The target was the flagellar export chaperone FliS, from Bacteria, modelled as this sequence, which may be only one domain of it: MNYNASMRQYLNDDINAKTTSLDPHKIIEEVLKDLKKNMETLAYSIDHEPVISSIKSNSFSKSLTAIYILQSSLNFDDGEEIATNLFNIYEFCKNGIMKGFTKRDSKLIYDAIPPIDEILDGWKQIK
The starting design, a 94-residue minibinder that served as the first template, was: MRKRLVDDFYEAAFLLALEQLRDKFPGSGVSEEELEKRARKAVEKYAVPKFGEDAEPIQLSSTFTKDSLKLELLDADGNVLAEFKMFFPDDDDD

A model of the two together, with the target as the first chain:
């Protein structure tokens, strides 16, 4: 579909205007980094901010947006098993974010970061 | 097997509303079940589809102030496809 345009919109919304490159590989890398950053910010905010804040709500919504973009970018035609595994990892990440936010349990979010790091590392090895 | 961002919009609206209600009534005798019920009712009442159900959503955007919570579902052009907006009076009603 038009997920390249969706990724540009996501990256242009805020802090990512400098990454308006047309390279799809670089776009996915930046979305993964942004997802990790927002998950860390959200988890930290859960532990250190006693009330809802613009930082907490913004990092929450940005994390969900990043996951949608990443799941939408998957190519099931070229590697169905790999794409399905990645989809499921992103679902695990989303569940951790949602439950961590709901239960005010930062561990559920922090536990979902290492799988994202593994995906990011693997993505960087692919050209 | 893709998950629509529309479903996430409604769930995110619920969770953000719930978190705000928890902050309003910390330990005040209002049960967690009652807060969840109020948050669900707020989403049912105040989440409004706006434009272009044929447009593809790509982004969730939240705005949180002292007195309000707003969550928007946006397409690639920045059009608001759905909006949830909830006002919380400061504790000056009493």
């Amino acid at each position: 579909m038009n997920y390249n345009a969706s990724m540009r919109q996501y990256l242009n919304d805020d802090i990512n205007a400098k990454t308006t490159s047309l390279d799809p590989h670089k776009i996915i890398e930046e979305v993964l980094k942004d997802l990790k950053k927002n998950m860390e910010t959200l988890a930290y905010s859960i532990d250190h901010e006693p009330v809802i804040s613009s930082i907490k709500s913004n990092s929450f919504s940005k994390s969900l947006t990043a996951i949608y973009i990443l799941q939408s970018s998957l190519n099931f035609d070229d590697g169905e098993e790999i794409a399905t595994n990645l989809f499921n990892i992103y679902e695990f990440c989303k569940n951790g974010i949602m439950k961590g936010f709901t239960k005010r349990d930062s561990k559920l979010i922090y536990d979902a970061i290492p799988p994202i790091d593994e995906i990011l590392d693997g993505w960087k090895q692919i050209k | 097997m893709r998950k629509r961002l529309v479903d996430d919009f409604y769930e995110a609206a619920f969770l953000l509303a719930l978190e705000q209600l928890r902050d309003k009534f910390p330990g005040s005798g209002v049960s967690e079940e009652e807060l969840e019920k109020r948050a669900r009712k707020a989403v049912e009442k105040y989440a409004v589809p706006k434009f272009g159900e044929d447009a593809e959503p790509i982004q969730l955007s939240s705005t949180f102030t002292k007195d309000s919570l707003k969550l928007e579902l946006l397409d690639a052009d920045g059009n608001v496809l759905a909006e949830f907006k909830m006002f919380f009076p400061d504790d000056d009603d009493d």
The structures and the binding outcomes described here were all computed; no laboratory measurement of affinity supports them, and they should be read as predictions.

The first variant carried a single swap in strand 2 of the binder, p.Leu60Glu. In the template, Leu60 packed against the target's Leu64, while its backbone hydrogen-bonded to the target's Thr65. Predicted affinity was far lower, and the template was kept. Glu60 made only marginal contact with target residues Phe60, Ser61, Leu64 and Thr65. The modelled pose also shifted, and the binder's Ala12, Leu15 and Leu16 each lost a packing contact. A likely reason is that a charged side chain is poorly suited to a place beside a leucine.

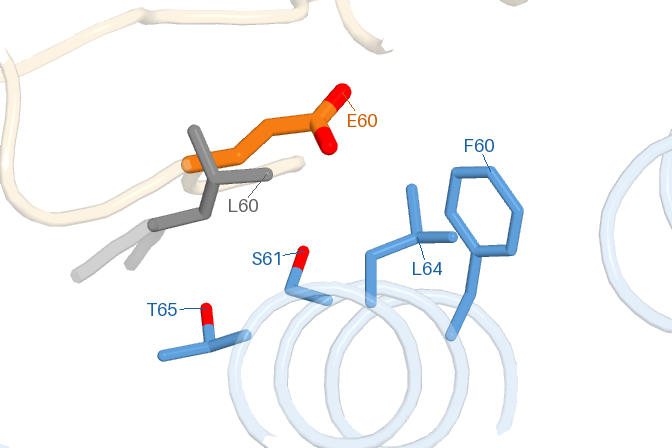
Close-up of p.Leu60Glu, with the old side chain in gray, the new one in orange and target residues Phe60, Ser61, Leu64 and Thr65 in blue. Here and below, any dashes link polar atoms that lie close in one sampled model; a bond that most other predictions lack is treated as absent in the text.

The second variant combined p.Leu5Phe and p.Asp8Gly in helix 1 with p.Phe64Tyr in strand 2 and p.Asp75Val in a loop. Leu5 had packed against the target's Tyr68, and Asp8 had formed a salt bridge with its Lys94. Phe64 had lain against target residues Ile52, Ser53 and Ser54, whereas Asp75 had only grazed Gln9. The variant ranked far worse, so none of the four swaps was retained. The complex was not modelled with enough confidence for new contacts to be read. Losing the negative charge opposite Lys94 may have contributed, but the swaps were not separated.

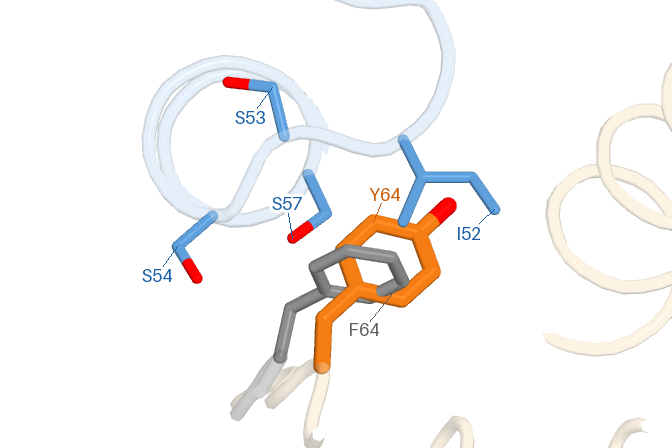
Close-up of p.Phe64Tyr with target residues Ile52, Ser53, Ser54 and Ser57.

The third variant joined p.Lys3Arg, p.Glu19Met, p.Gln59Glu and p.Phe64Tyr. Lys3 sat near the target's Lys94, a like charge. Glu19, further along helix 1, packed against Ile52 and Phe101 and formed salt bridges with Lys56 and Arg104. Gln59 hydrogen-bonded to Asp13 and also packed against Thr65, and Phe64 made the contacts already described. Predicted binding was greatly reduced and the template stood. Again the model gave no dependable placement. Methionine cannot replace the charge that Glu19 offered to Lys56 and Arg104, which is one possible reason among several.

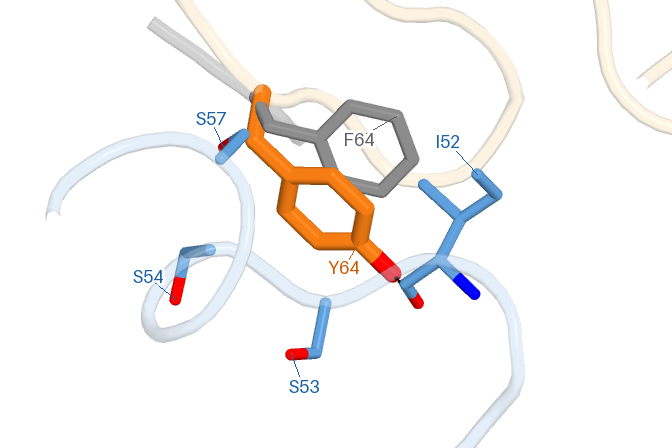
Close-up of p.Phe64Tyr in the third variant, with target residues Ile52, Ser53, Ser54 and Ser57.

In the fourth variant the swaps were p.Lys3Tyr, p.Leu16Thr, p.Glu56Leu and p.Phe64Tyr. Leu16, in helix 1, had packed against target residues Ser57, Phe60 and Phe101; Glu56, in the loop before strand 2, had only brushed Tyr68. Lys3 and Phe64 were as before. The variant ranked far worse and was set aside, its interface too uncertain to interpret. Threonine is smaller and more polar than leucine, so weaker packing against the two phenylalanines may have played a part.

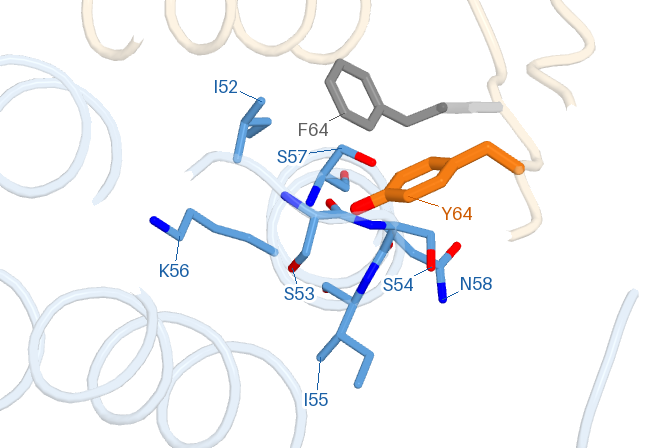
Close-up of p.Phe64Tyr, with the variant laid onto the earlier design's pose, near target residues Ile52, Ser53, Ser54, Ile55, Lys56, Ser57 and Asn58.

The fifth variant brought together p.Arg4Trp, p.Leu15Glu, p.Arg22Gln and p.Leu60Phe. Arg4 had touched Tyr68 only lightly. Leu15 had packed against target residues Phe60, Met98, Phe101 and Thr102. Arg22 had packed against Arg104, despite the like charge, and its side chain had hydrogen-bonded to the backbone of Thr102. Leu60 was the residue altered in the first variant. Predicted affinity was far lower, and the template did not change. With no trustworthy pose and four simultaneous swaps, the contacts could not show which change mattered.

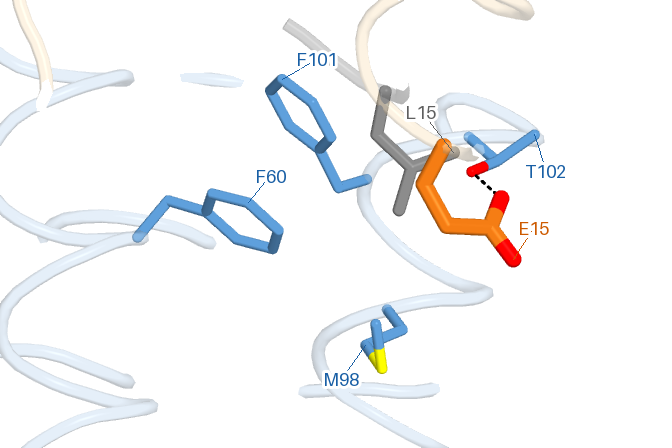
Close-up of p.Leu15Glu with target residues Phe60, Met98, Phe101 and Thr102.

The sixth variant tested p.Leu15Glu alone, replacing the same mostly hydrophobic contacts with a negative charge. Predicted binding was about unchanged, and Leu15 remained in the template. The pose shifted: Glu15 packed against Thr102 and formed a salt bridge with the target's Lys103. Asp8 gained contacts with Tyr68 and Met98, while Ala12 and Leu16 lost their packing on Phe60. The new charge pairing may have offset the lost hydrophobic contact. This swap alone therefore did not account for the fifth variant's fall.

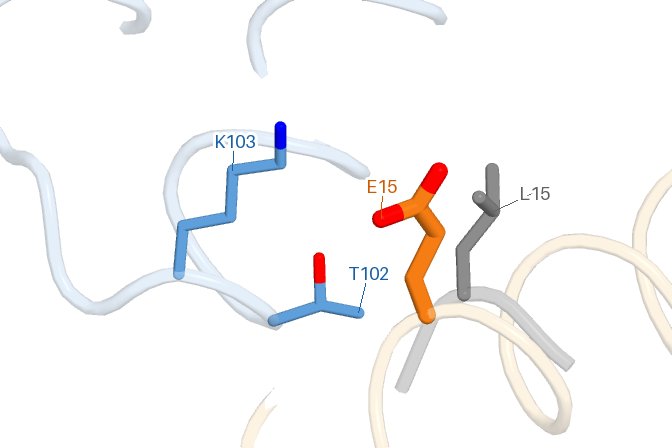
Close-up of p.Leu15Glu, with the old binder laid onto the new pose, near target residues Thr102 and Lys103.

The seventh variant carried p.Leu5Val, p.Leu16Phe, p.Leu60Tyr and p.Phe64Trp. All four template residues made packing contacts: Leu5 with Tyr68, Leu16 with Ser57, Phe60 and Phe101, Leu60 with Leu64, and Phe64 with the stretch from Ile52 to Ser54. It ranked far worse than the template, which was retained, and its contacts could not be assigned with confidence. Three of the swaps introduced larger side chains, so crowding is a possible cause, though no single position can be blamed.

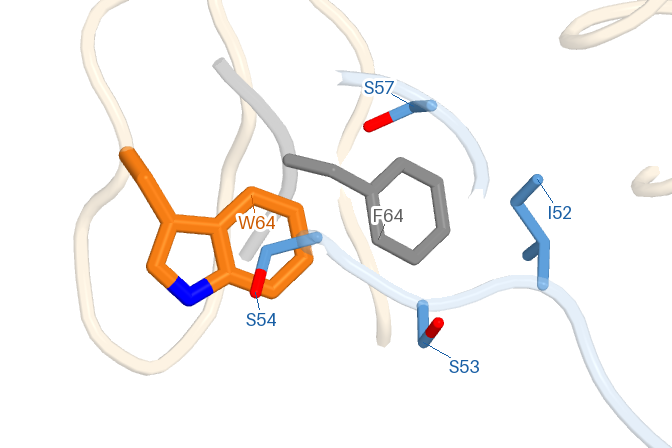
Close-up of p.Phe64Trp, with the variant laid onto the earlier design's pose, near target residues Ile52, Ser53, Ser54 and Ser57.

Next came p.Arg2Lys, p.Leu16Pro, p.Glu19Lys and p.Ala76Ile. Arg2 had no steady contact with the target, and Ala76, in a loop, only skimmed Gln9. Leu16 and Glu19 held the packing and salt bridges described above. Predicted binding was far weaker and the swaps were dropped. The modelled interface was again unreliable. Lys19 would bring a positive charge towards Lys56 and Arg104, where Glu19 had supplied a negative one; this probably hurt, but the proline in helix 1 may have done so too.

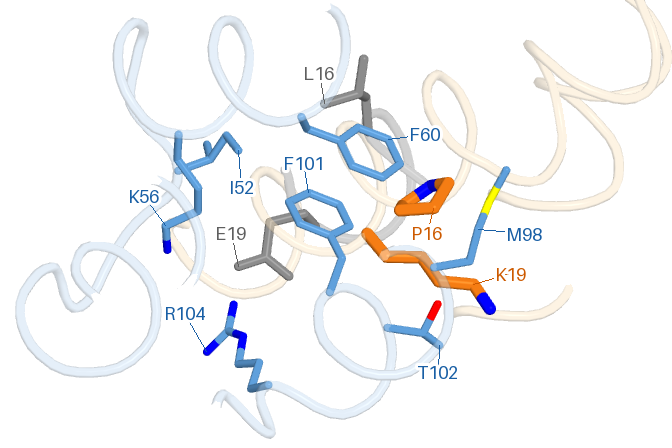
Close-up of p.Leu16Pro and p.Glu19Lys, with the variant laid onto the earlier design's pose, near target residues Ile52, Lys56, Phe60, Met98, Phe101, Thr102 and Arg104.

The ninth variant had one swap, p.Ile58Leu, in strand 2, where Ile58 packed against the target's Ser6 and Gln9. It ranked about level with the template, and Ile58 was kept. Leu58 still packed against Ser6 but met Ile69 rather than Gln9. The two side chains are similar in size and both nonpolar, which fits the small effect.

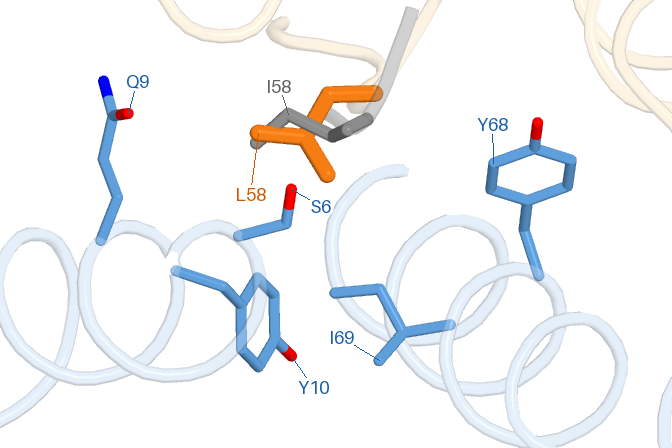
Close-up of p.Ile58Leu with target residues Ser6, Gln9, Tyr10, Tyr68 and Ile69.

The tenth variant contained p.Leu15Tyr, p.Asp23Glu, p.Ile58Phe and p.Gln59Arg. Asp23, near the end of helix 1, had packed against Val51, formed a salt bridge with Arg104 and hydrogen-bonded through its side chain to the backbone of Ile52. The other three positions had the contacts already given. Predicted affinity was lower, and the template stayed in place. Tyr15 lost contact with Phe60, and Glu23 kept only its packing on Val51. Phe58 reached Tyr3, Ser6, Met7 and Tyr10, and Arg59 formed a salt bridge with Asp14. The polar contacts lost at position 23 may have outweighed these gains.

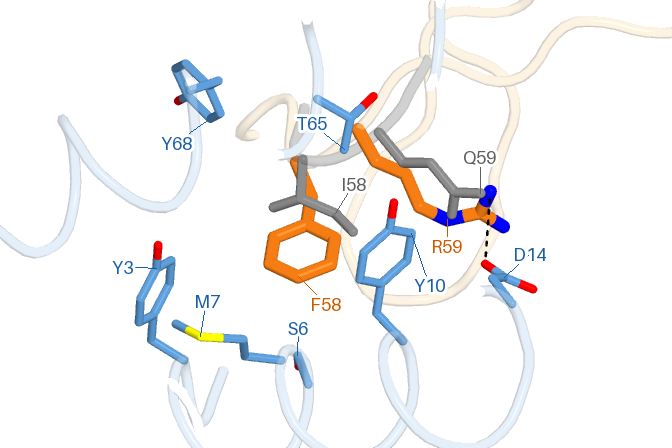
Close-up of p.Ile58Phe and p.Gln59Arg with target residues Tyr3, Ser6, Met7, Tyr10, Asp14, Thr65 and Tyr68.

The eleventh variant introduced p.Met1Leu, p.Leu15Ala, p.Phe64Leu and p.Gly78Asn. Met1 had packed against the target's Phe76 and Phe87, and Gly78, in a loop, had barely met Gln9. Leu15 and Phe64 made the contacts described earlier. This variant ranked better, and all four swaps entered the template. Leu1 now packed against Tyr68, Ser72 and Phe87. Ala15 kept Phe60 and Phe101, and Leu64 kept its three neighbours while its backbone gained a hydrogen bond to Ser54. Asn78 hydrogen-bonded to Gln9, a plausible benefit of adding a polar side chain there, but the gain belongs to the group.

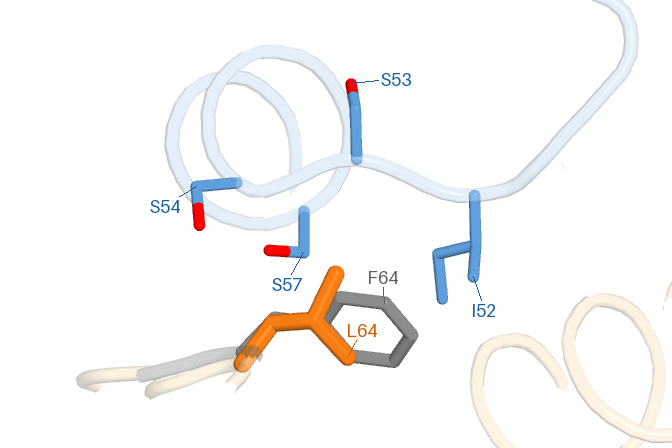
Close-up of p.Phe64Leu with target residues Ile52, Ser53, Ser54 and Ser57.

On this new template, the twelfth variant added p.Arg2Lys, p.Leu5Phe, p.Ile58Ala and p.Ser61Lys. Arg2 and Ser61 had only slight contact with target residues Tyr68 and Ser61 respectively. Leu5 packed against Tyr68, and Ile58 against Ser6. Predicted binding was improved, and the four swaps were carried forward. Phe5 packed against Thr65 as well as Tyr68, Ala58 touched its surroundings lightly, and positions 2 and 61 hardly changed. The larger aromatic side chain at position 5 may have helped, although its effect was not isolated.

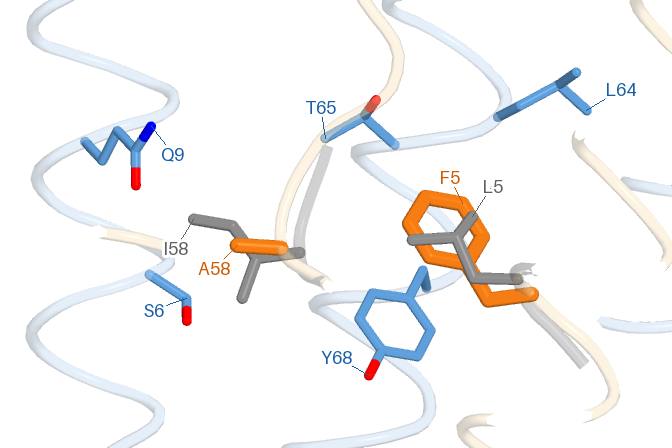
Close-up of p.Ile58Ala and p.Leu5Phe with target residues Ser6, Gln9, Leu64, Thr65 and Tyr68.

The thirteenth variant made one swap, p.Ala82Tyr, in strand 4, where Ala82 had no steady contact with the target. Predicted affinity was higher, and Tyr82 joined the template. Tyr82 did not contact the target either. Elsewhere, the binder's Arg4 now packed against Phe87 and Glu56 hydrogen-bonded to Tyr68. How a residue away from the interface led to these changes is not explained by the contacts.

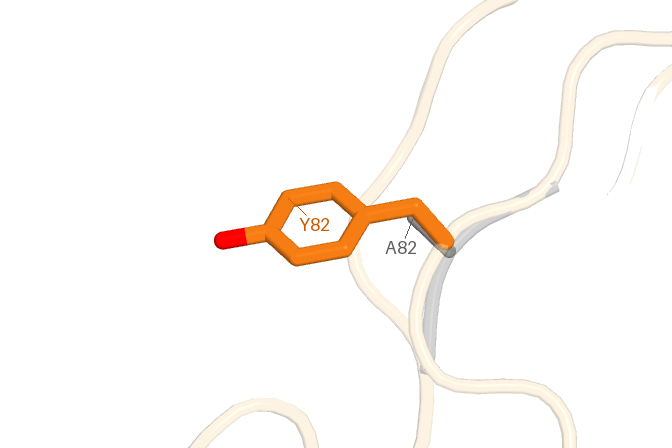
Close-up of p.Ala82Tyr, with no target residue close enough to be drawn.

The fourteenth variant combined p.Arg4Lys, p.Glu19Arg, p.Ala58Leu and p.Leu60Trp. Arg4 packed against Phe87 and formed a salt bridge with Glu91, though it also lay near the like-charged Lys94. Ala58 packed against Ser6, while Glu19 and Leu60 kept their established contacts. The variant ranked far worse, and the template was left as it was. No reliable interface emerged. Reversing the charge at position 19, close to Lys56 and Arg104, is a likely contributor, but not a proven sole cause.

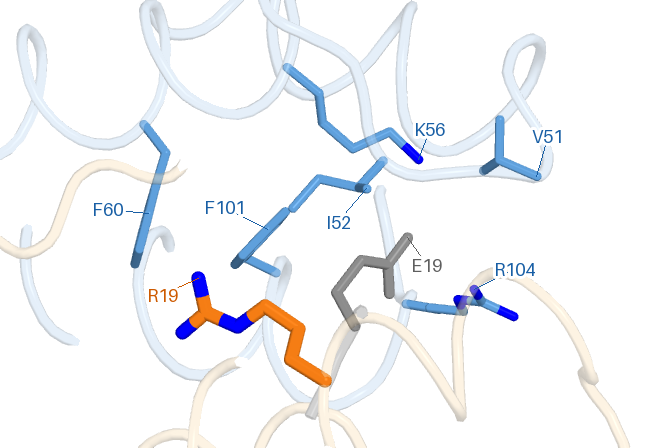
Close-up of p.Glu19Arg, with the variant laid onto the earlier design's pose, near target residues Val51, Ile52, Lys56, Phe60, Phe101 and Arg104.

In the fifteenth variant, p.Pro57Val, p.Lys61Asn, p.Leu64Ser and p.Ala76Thr were made together. Leu64 packed against Ile52, Ser53 and Ser54; the other three had only light contact, with Tyr68, Ser61 and Gln9 respectively. Predicted binding was reduced, and the swaps were not adopted. Val57 packed against Tyr68 and Thr76 against Ala5, but Ser64 had only weak contact with Ser53, Ser54 and Ser57. Leu1 lost Phe87, and the hydrogen bonds from Glu56 to Tyr68 and from Ser62 to Asn58 disappeared. Serine's small, polar side chain probably packed less well than leucine at position 64.

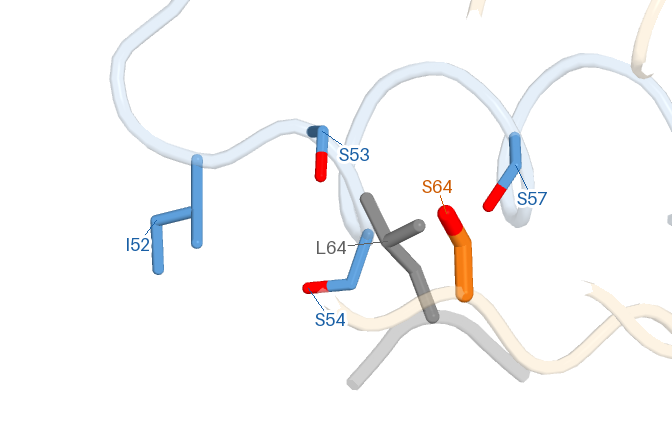
Close-up of p.Leu64Ser with target residues Ile52, Ser53, Ser54 and Ser57.

The sixteenth variant was the single swap p.Ser62Thr in strand 2. Ser62 packed against the target's Ser57, hydrogen-bonded to that residue's backbone and side chain, and also hydrogen-bonded to Asn58 and Ser61. The variant ranked much the same as the template, which kept Ser62. Thr62 retained all of these contacts except the hydrogen bond to the Ser57 side chain. Both residues carry a hydroxyl group, which probably explains the similarity.

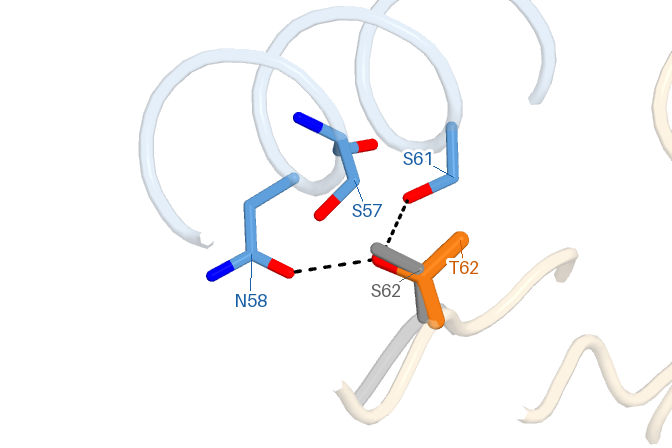
Close-up of p.Ser62Thr with target residues Ser57, Asn58 and Ser61.

The seventeenth variant carried p.Leu1Met, p.Phe14Leu, p.Leu18Pro and p.Glu19Asp. Leu1 packed against Tyr68, Gln71, Ser72 and Phe87, and Glu19 held its packing and salt bridges. Phe14 and Leu18, both in helix 1, had little contact beyond Thr102. Predicted affinity was far lower, and the template was unchanged. The new contacts could not be resolved. Proline is generally unfavourable within a helix, so p.Leu18Pro is a reasonable suspect, though it was not tested alone.

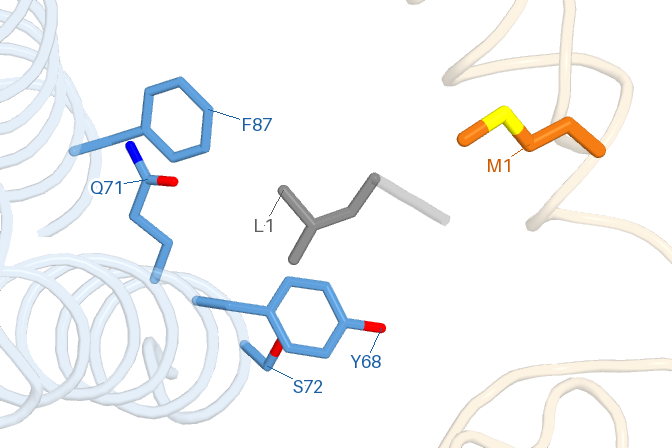
Close-up of p.Leu1Met, with the variant laid onto the earlier design's pose, near target residues Tyr68, Gln71, Ser72 and Phe87.

The best design overall was therefore the template established by p.Ala82Tyr, which also carried the swaps from the eleventh and twelfth variants. It ranked far better than the starting design in the predictions, and its interface was modelled with confidence: LKKRFVDDFYEAAFALALEQLRDKFPGSGVSEEELEKRARKAVEKYAVPKFGEDAEPAQLKSTLTKDSLKLELLDADNNVLYEFKMFFPDDDDD

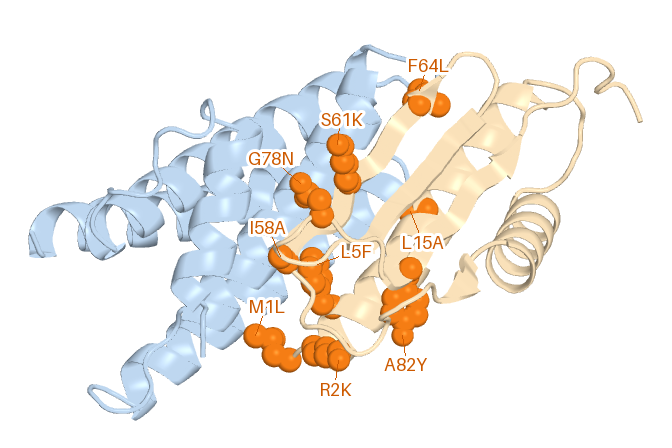
The whole final complex, with the target in pale blue, the binder in pale orange and the side chains that differ from the start shown as orange spheres.

Taken together, the predictions favored a binder that offers this target nonpolar side chains flanked by well-placed charges. The clearest requirement was at position 60, where leucine met the target's Leu64: glutamate alone was strongly unfavourable, and phenylalanine, tyrosine and tryptophan appeared only in variants that ranked far worse. Leucine also seemed suited to position 16, beside Phe60 and Phe101, although its replacements were never tested alone. At position 64, leucine belonged to an improved group, whereas tyrosine, tryptophan and serine occurred only in groups that ranked worse. Leu1 and Phe5 supplied nonpolar contacts around Tyr68 and Phe87, but Phe5 appeared in both a failed and an improved group, so its own effect is uncertain.

Acidic residues at positions 8, 19 and 23 faced Lys94, Lys56 and Arg104. The predictions favored keeping them, and they gave particular reason to avoid a positive charge at position 19, with the caution that every swap at these sites came in a group. Small polar side chains suited the edge of the interface: serine or threonine at position 62, and probably asparagine at position 78, near Gln9. Gln59 is best kept beside Asp13, since its two replacements came only in groups that ranked worse.

Other positions were more forgiving. Position 15 accepted glutamate with little change and alanine within an improved group, and position 58 accepted leucine in place of isoleucine and alanine within another improved group. Tyr82 was favored when tested alone despite touching nothing on the target, a reminder that contacts do not account for every predicted gain. Proline within helix 1 is best avoided, as both variants containing it ranked far worse, though neither isolated its effect.